Reading the interface of a minibinder against gluconokinase

The target is gluconokinase from Betaproteobacteria: MSSEDQTLRIIVMGVSGSGKSTLAHSLSDALQLRMKDGDELHLPESVAKMSAGIALQDEDRWPWLDRIADYLTGSGDPTGTGGIVACSALKRIYRDRIRDHAGPVVFLFLDGHPDLIRQRMQQRVGHYMQAGLLDSQLQTLQKPTADEKDVITLDIDQPVSLILEQALHALRASTLNVLT

The starting design is a 73-residue minibinder: MRFFEGASMEELRERARKVYRFIIAMGEVTEAVYEEFEKIMSTEDEEEFRKRLYFFAEFYSDGLTFLYYLLKN

Folding the sequences together gives this model.
């Protein structure tokens, strides 16, 4: 098997407060793969729009998702080992865009009850937070369905160390299937 | 980590407006997000303002690099 056949392309997805960045960093350390926060990959034009308070459209998102896919494939990295990106990836069409441009990708979906996320929010800030802060994302989220065979769902109602162990176990099983 | 060290309260309020603009541009246009922004803006204690602003920005960012962009510029 060539080293390119073992390339891992990983999206860590979920709503705000689900722990995407924490898991992505832990995976990066454990797998020795580079990682990127997906928000860093917005085009300069989109960053200017956001700075001005101008709503992004899906036409702004397609090039951004393509840059995420390019990063995952090792573009601009002479080692070509793949990568990890933290990205909410809430809609099926966004996930499909990444699949179409990056090829085989594993999505790690951090799934949890909104009440748990809201509880964690309140505990972190030590004051009342609006309960509806997640509502837009929850309304937008199209949870992966059974036909999305490249999704590993991870329950966030457990310590991060157990989530990491489960992710690594599932990724090794997925990598073995790709290699065979 | 400490952001906006030495900033006046008016500078902190301008930064909070900038953070709010980023959040709504990303599609978080809801009454709850607006109400949370207004609670931050009505905060008189500087240390409490910083804590609330930091969390507001962190919650909607995918990572620390983007968070620092939102809070520095």
């Amino acid at each position: 098997m060539s080293s390119e056949d073992q390339t891992l392309r990983i999206i860590v997805m979920g709503v705000s407060g689900s722990g995407k960045s924490t898991l992505a960093h832990s995976l990066s350390d454990a797998l020795q793969l580079r990682m990127k926060d997906g928000d860093e990959l917005h085009l300069p034009e989109s960053v200017a729009k956001m700075s001005a308070g101008i709503a992004l459209q899906d036409e702004d998102r397609w090039p951004w998702l393509d840059r995420i896919a390019d990063y995952l494939t090792g573009s601009g990295d002479p080692t070509g080992t793949g990568g990890i990106v933290a990205c909410s990836a809430l809609k099926r069409i966004y996930r499909d865009r990444i699949r179409d441009h990056a090829g085989p990708v594993v999505f790690l979906f951090l799934d949890g009850h909104p009440d748990l996320i809201r509880q964690r929010m309140q505990q972190r800030v030590g004051h009342y937070m609006q309960a509806g802060l997640l509502d837009s994302q929850l309304q937008t989220l199209q949870k992966p369905t059974a036909d999305e065979k490249d999704v590993i769902t991870l329950d966030i109602d457990q310590p991060v160390s157990l989530i990491l162990e489960q992710a690594l176990h599932a990724l090794r099983a997925s990598t073995l299937n790709v290699l065979t | 980590m400490r952001f906006f060290e030495g900033a006046s309260m008016e500078e902190l309020r301008e930064r909070a407006r900038k953070v709010y603009r980023f959040i709504i541009a990303m599609g978080e246009v809801t009454e709850a997000v607006y109400e949370e922004f207004e609670k931050i803006m009505s905060t008189e204690d500087e240390e409490e303002f910083r804590k609330r602003l930091y969390f507001f920005a962190e919650f909607y960012s995918d990572g620390l690099t983007f968070l620092y962009y939102l809070l520095k510029n």

The binder has four helices. Helix 1 lies against the target's Met50, Ser51 and Gly53, and helix 2 meets its Gln130, Gly132 and Leu133. Helix 3 faces a largely hydrophobic surface that includes Met121, Val125 and Leu134, while helix 4 reaches Asp39, Glu40 and Val47. Every structure and every change in binding described here comes from a computational model judging predicted interfaces, with nothing measured. Each step makes substitutions in the parent, the best design so far.

Step 1. F55V + Y60K + Y69Q replaces three aromatic residues. The binder's Phe55 rests on the target's Met121, Arg124, Val125 and Met129, Tyr60 hydrogen-bonds to the backbone of target Leu133, and Tyr69 covers target Val47. By the model, the variant is far less likely to bind than the starting design. It has no reliable placement on the target. Losing so much ring surface may be the cause, but the substitutions cannot be judged separately.

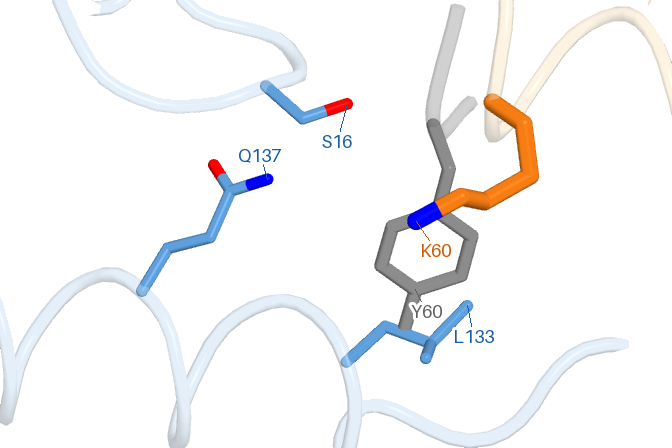
Y60K near the target's Ser16, Leu133 and Gln137, with the old side chain gray, the new one orange and target residues blue. Dashes in these pictures mark polar contacts in a single prediction; some don't hold up in repeat predictions, and the text doesn't count them.

Step 2. In R21H + T30A + E36K, the binder gives up Arg21, which hydrogen-bonds to the backbone of target Ser51, Thr30, which touches target Ser136, and Glu36, which hydrogen-bonds to the backbone of target Gln130. The model finds binding far less likely and settles on no clear arrangement. The charge reversal at position 36 is one suspect, since lysine cannot accept a hydrogen bond as glutamate does.

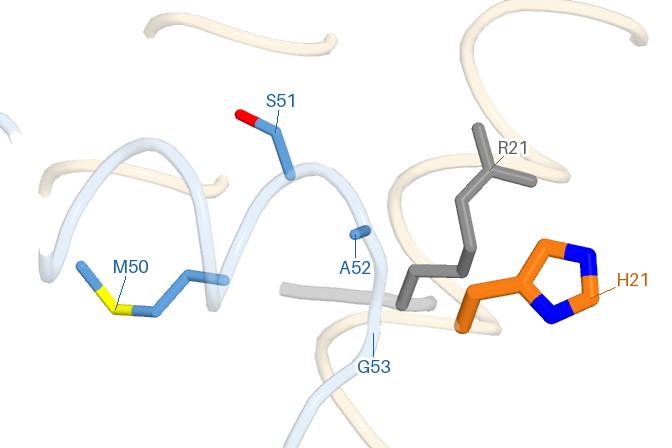
R21H, overlaid on the parent's pose, beside target residues Met50 to Gly53.

Step 3. R21Y + E48A changes the binder's Arg21, next to target Ser51 and Gly53, and its Glu48, which only grazes target His127. This design is much less likely to bind, by the model, and its position is uncertain. Since Glu48 makes so little contact, the swap of a flexible arginine for a rigid ring seems the likelier cause.

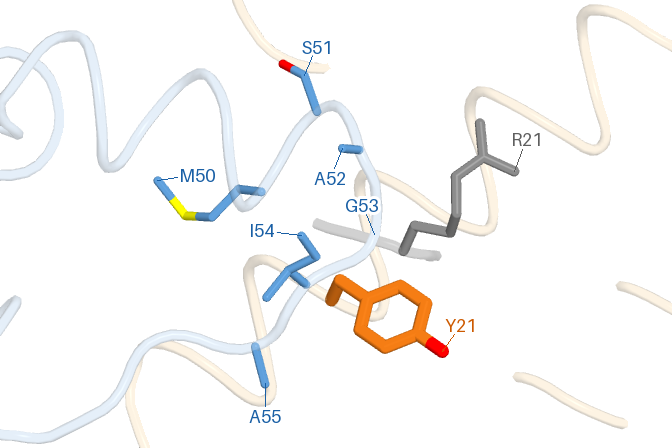
R21Y beside target residues Met50 to Ala55.

Step 4. Y60F removes the hydroxyl from the binder's Tyr60, the residue hydrogen-bonded to the backbone of target Leu133. The predicted likelihood of binding is about the same, and the parent stays. Phe60 only brushes the target's Ser16, Leu133 and Gln137, while binder Val33 gains contact with Leu133. The hydrogen bond appears dispensable, or small adjustments elsewhere make up for it.

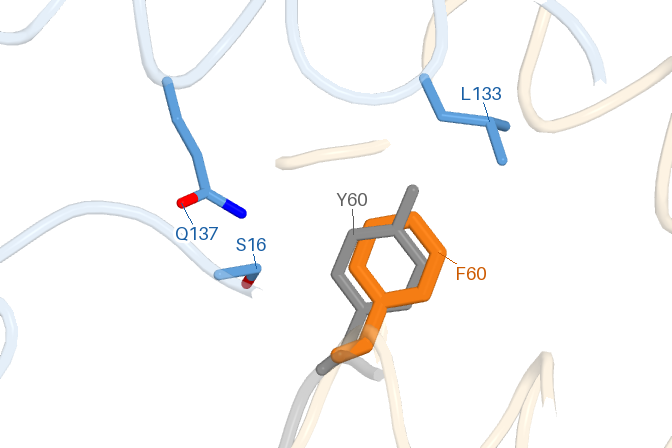
Y60F with the target's Ser16, Leu133 and Gln137.

Step 5. K18G alters a residue in the binder's helix 1 that has no consistent contact with the target. By the model, binding becomes far less likely, with no dependable pose. Contacts do not explain this. Glycine favors a flexible backbone, so it may unsettle the helix that presents the binder's Arg21, Phe22 and Ala25.

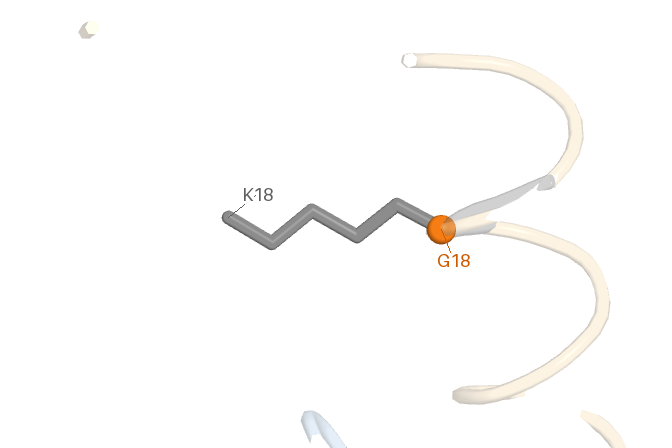
K18G, overlaid on the parent's pose, with no target residue near enough to draw.

Step 6. E28L + Y69R changes the binder's loop residue Glu28, hydrogen-bonded to target Gln137, and its Tyr69, which lies on target Val47. The variant is far more likely to bind, by the model, and becomes the parent. Leu28 keeps contact with Gln137 without that hydrogen bond, and nearby binder Thr30 gains a bond to the backbone of target Gly132. Arg69 lightly touches target Glu40. Removing a negative charge and adding a positive one may suit a target that presents Asp39, Glu40 and Asp135, though neither substitution is tested alone.

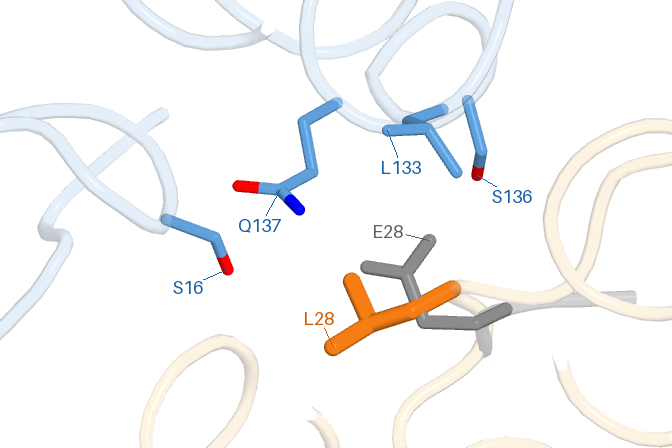
E28L with the target's Ser16, Leu133, Ser136 and Gln137.

Step 7. E36R reverses the charge of the binder's Glu36, which in this parent hydrogen-bonds to target His127 and touches target Met129. The model rates it far less likely to bind and cannot place it with confidence. Together with the lysine in step 2, this suggests that the neighboring target loop prefers a hydrogen-bond acceptor to a long, positive side chain.

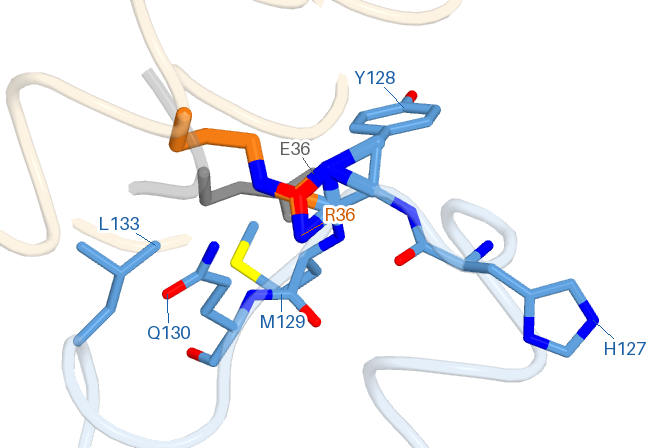
E36R with target residues His127 to Gln130 and Leu133.

Step 8. K39E reverses a charge one turn along helix 2, where the binder's Lys39 hydrogen-bonds to the backbone of target Tyr128. The variant is less likely to bind, by the model. Glu39 bonds to target Gln130 instead, and binder Glu36 loses contact with target Met129. Lysine can donate to a backbone carbonyl and glutamate cannot, which may be why the new bond is a poor trade.

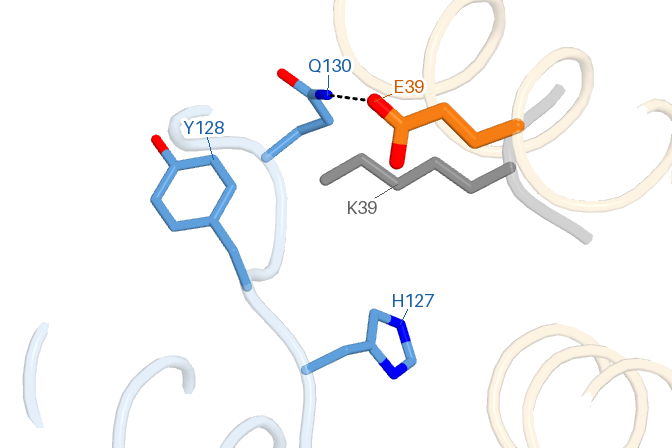
K39E with the target's His127, Tyr128 and Gln130.

Step 9. T30N + E58I + G63N touches three separate sites. The binder's Thr30 bonds to the backbone of target Gly132 and contacts Asp135 and Ser136, its Glu58 forms a salt bridge with target Arg124, and its Gly63 skims target Ser21 and Asp37. By the model, this design is more likely to bind, and it is the new parent. Asn30 keeps the Gly132 bond, while Ile58 scarcely reaches Arg124. Asn63 lies against the target's Asp37 and Glu40 and hydrogen-bonds to the latter. That added contact is a plausible source of the gain, but the credit belongs to the set.

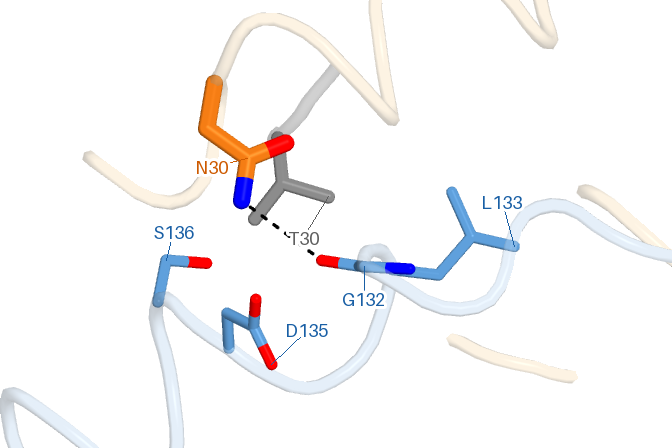
T30N with the target's Gly132, Leu133, Asp135 and Ser136.

Step 10. F55Q + I58V + L70F replaces the binder's Phe55, now on target Val125, its Ile58, at the fringe of target Arg124, and its Leu70, against target Met50 and Ser51. Binding is less likely, by the model. Gln55 touches the target's Val125 and Met129, Val58 makes no lasting contact, and Phe70 extends to target Val47. Meanwhile the binder's Met26 and Phe66 both lose target Met50. The larger ring may crowd them, or glutamine may suit its greasy surroundings poorly.

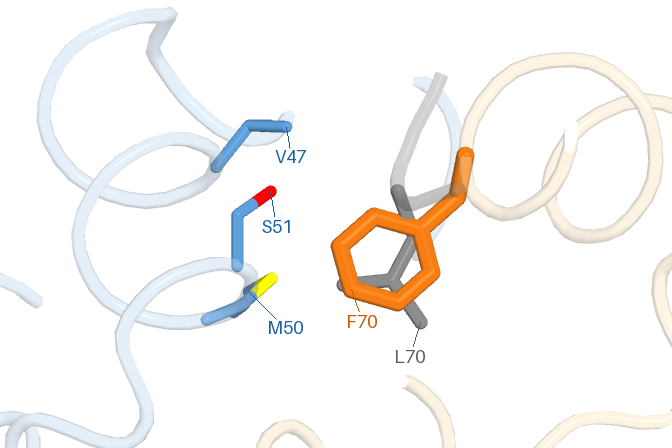
L70F with the target's Val47, Met50 and Ser51.

Step 11. E11Q + R69W changes the binder's Glu11, which makes no regular target contact, and its Arg69, which in this parent touches target Val47 and hydrogen-bonds to the backbone of target Glu40 and His42. The model makes the variant far less likely to bind. Trp69 keeps the Val47 contact but neither bond. Loss of the arginine's donors and charge is the natural inference, although E11Q could contribute.

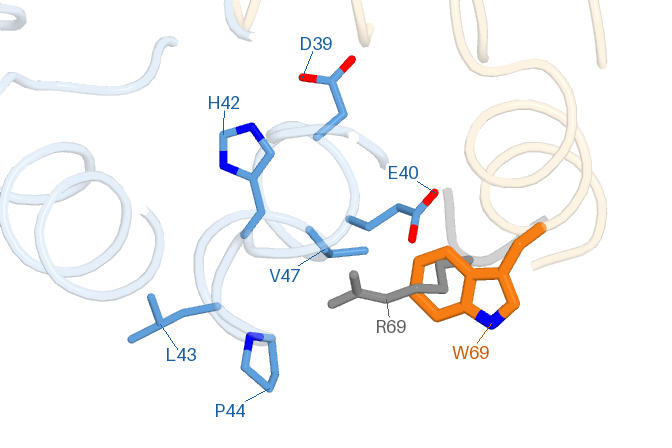
R69W with the target's Asp39, Glu40, His42, Leu43, Pro44 and Val47.

Step 12. F59V shrinks the binder's Phe59, which sits among the target's Ser16, Met121, Met129, Leu133 and Leu134. The variant is about as likely to bind, by the model, and the parent is kept. Val59 still touches Met121, Leu133 and Leu134, retains a backbone hydrogen bond to Ser16, and adds one to target Gln137. A smaller hydrophobic group seems sufficient here, perhaps helped by new contacts from the binder's Glu48 and Lys51 to target Tyr128.

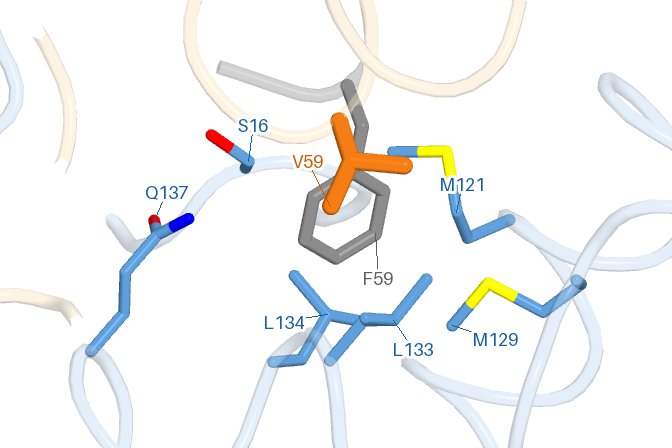
F59V with the target's Ser16, Met121, Met129, Leu133, Leu134 and Gln137.

Step 13. L28H + F55P + S61N changes the binder's Leu28, against target Ser136 and Gln137, its Phe55, on target Val125, and its Ser61, hydrogen-bonded to target Asp39. By the model, the chance of binding falls sharply. All three new residues still reach the target, but binder Glu36 loses its hold on target Gln130 and Leu133. Proline lacks the backbone hydrogen that a helix needs, so distortion of helix 3 is a reasonable guess.

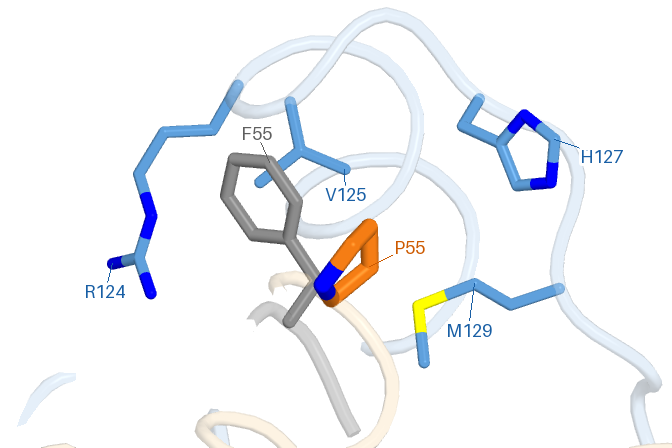
F55P with the target's Arg124, Val125, His127 and Met129.

Step 14. F66W enlarges the binder's Phe66, which nestles against the target's Asp39, His42 and Met50. This variant is far less likely to bind, by the model. Trp66 keeps those neighbors and adds target Glu40. However, the backbone bond between binder Phe22 and Met50 disappears, as does the bond from binder Glu36 to target Gln130. The bigger ring probably shifts the whole binder, so a local gain costs contacts elsewhere.

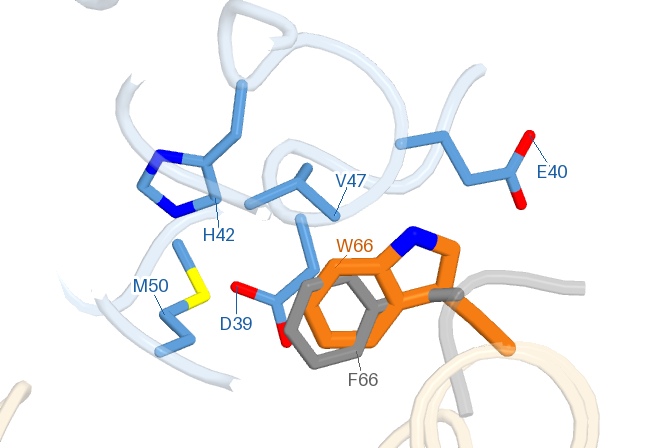
F66W with the target's Asp39, Glu40, His42, Val47 and Met50.

Step 15. F55K + I58D puts charges into helix 3, where the binder's Phe55 covers target Val125 and its Ile58 just reaches target Arg124. The model judges binding far less likely and finds no trustworthy pose. Earlier parents carry an acid at position 58, so suspicion falls more on a lysine beside Val125 and the positive Arg124. Aspartate is also a poor helix former and may share the blame.

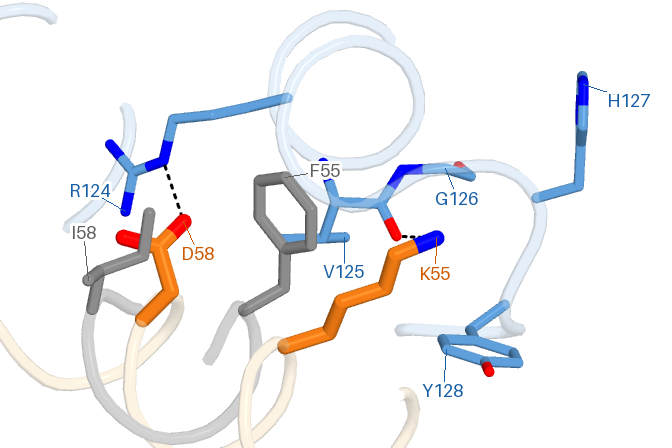
F55K + I58D with target residues Arg124 to Tyr128.

Step 16. F3I changes a loop residue near the binder's N-terminus that has no steady contact with the target. The design is more likely to bind, by the model, and takes over as parent. Ile3 also stays off the interface, and the only added contact is between binder Thr65 and target Glu40. The contacts offer little explanation, and the effect may be indirect.

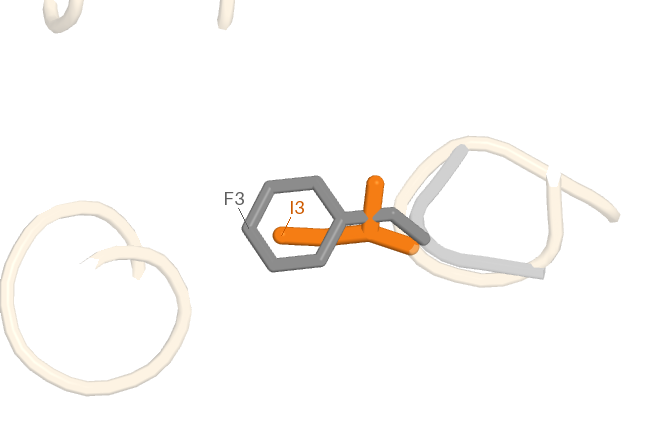
F3I, with no target residue near enough to draw.

Step 17. R21F + A25K changes the binder's Arg21, which lies along the target's Ser51, Ala52 and Gly53, and its Ala25, which fits against target Met50 and Gly53 and shares a backbone hydrogen bond with target Leu56. By the model, binding is far less likely, and no pose is convincing. The backbones approach closely at position 25, probably leaving no room for lysine, though the ring at position 21 may also interfere.

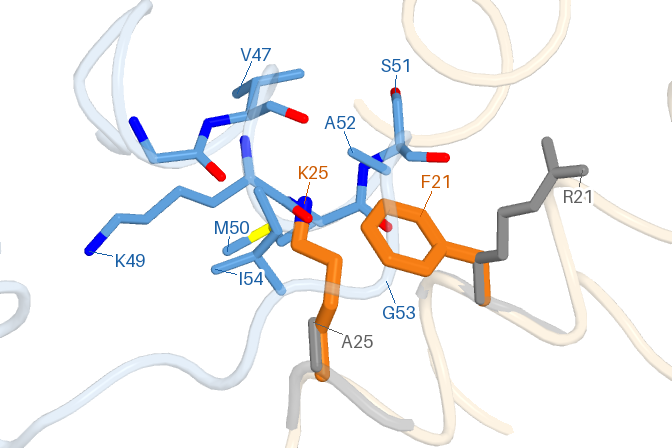
R21F + A25K, overlaid on the parent's pose, with the target's Ser46, Val47 and Lys49 to Ile54.

Step 18. A25I + L28S + N73Y replaces the same binder Ala25, along with Leu28, against target Ser136 and Gln137, and the terminal Asn73, which brushes target Val47, Ala48 and Ser51. The variant is much less likely to bind, by the model, and its placement is unresolved. Crowding at position 25 would fit both this step and step 17, although neither isolates it.

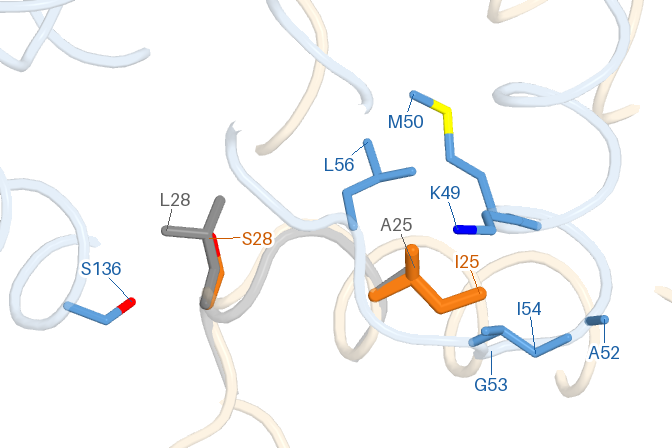
A25I + L28S, overlaid on the parent's pose, with target residues including Met50, Gly53, Leu56 and Ser136.

The best design overall comes from step 16 and carries F3I + E28L + T30N + E58I + G63N + Y69R. The model is confident of its interface and finds it far more likely to bind than the starting design.

Its sequence is: MRIFEGASMEELRERARKVYRFIIAMGLVNEAVYEEFEKIMSTEDEEEFRKRLYFFAIFYSDNLTFLYRLLKN

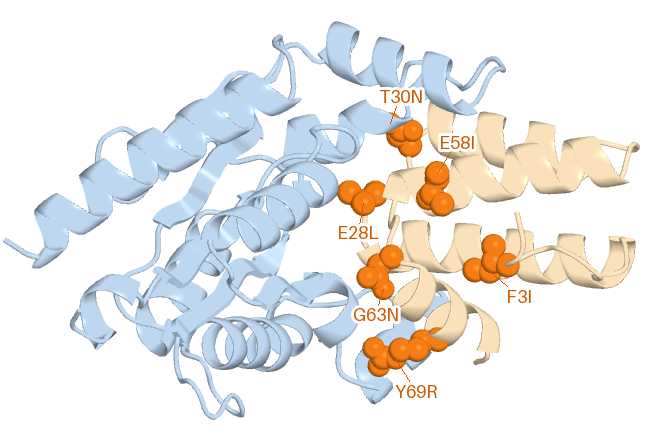
The final complex, with the target pale blue, the binder pale orange and the side chains that differ from the start as orange spheres.

What does this target want from a binder? Around its Met50 and Gly53, the predictions favor a close hydrophobic fit from the binder's Phe22, Met26, Phe66 and Leu70, with a small Ala25 and a flexible Arg21. Near the target's acidic Asp37, Asp39 and Glu40, they favor hydrogen-bond donors such as binder Ser61, Asn63 and Arg69. The target loop from His127 to Gln130 appears to want an acceptor at binder position 36 and a donor at 39, the pair with direct support from single substitutions.

On the target's Met121, Val125 and Leu133 surface, the predictions favor hydrophobic side chains. Binder position 59 accepts phenylalanine or valine, while Phe55 seems worth keeping, though it is only ever changed in combination. Binder Leu28 and Asn30 cover the neighboring edge, and the Tyr60 hydroxyl and the salt bridge from position 58 look optional. The predictions argue against charge reversals at binder positions 36 and 39, tryptophan at 66 and glycine at 18. Less directly, they also discourage bulk at 25, rings at 21 and proline within helix 3.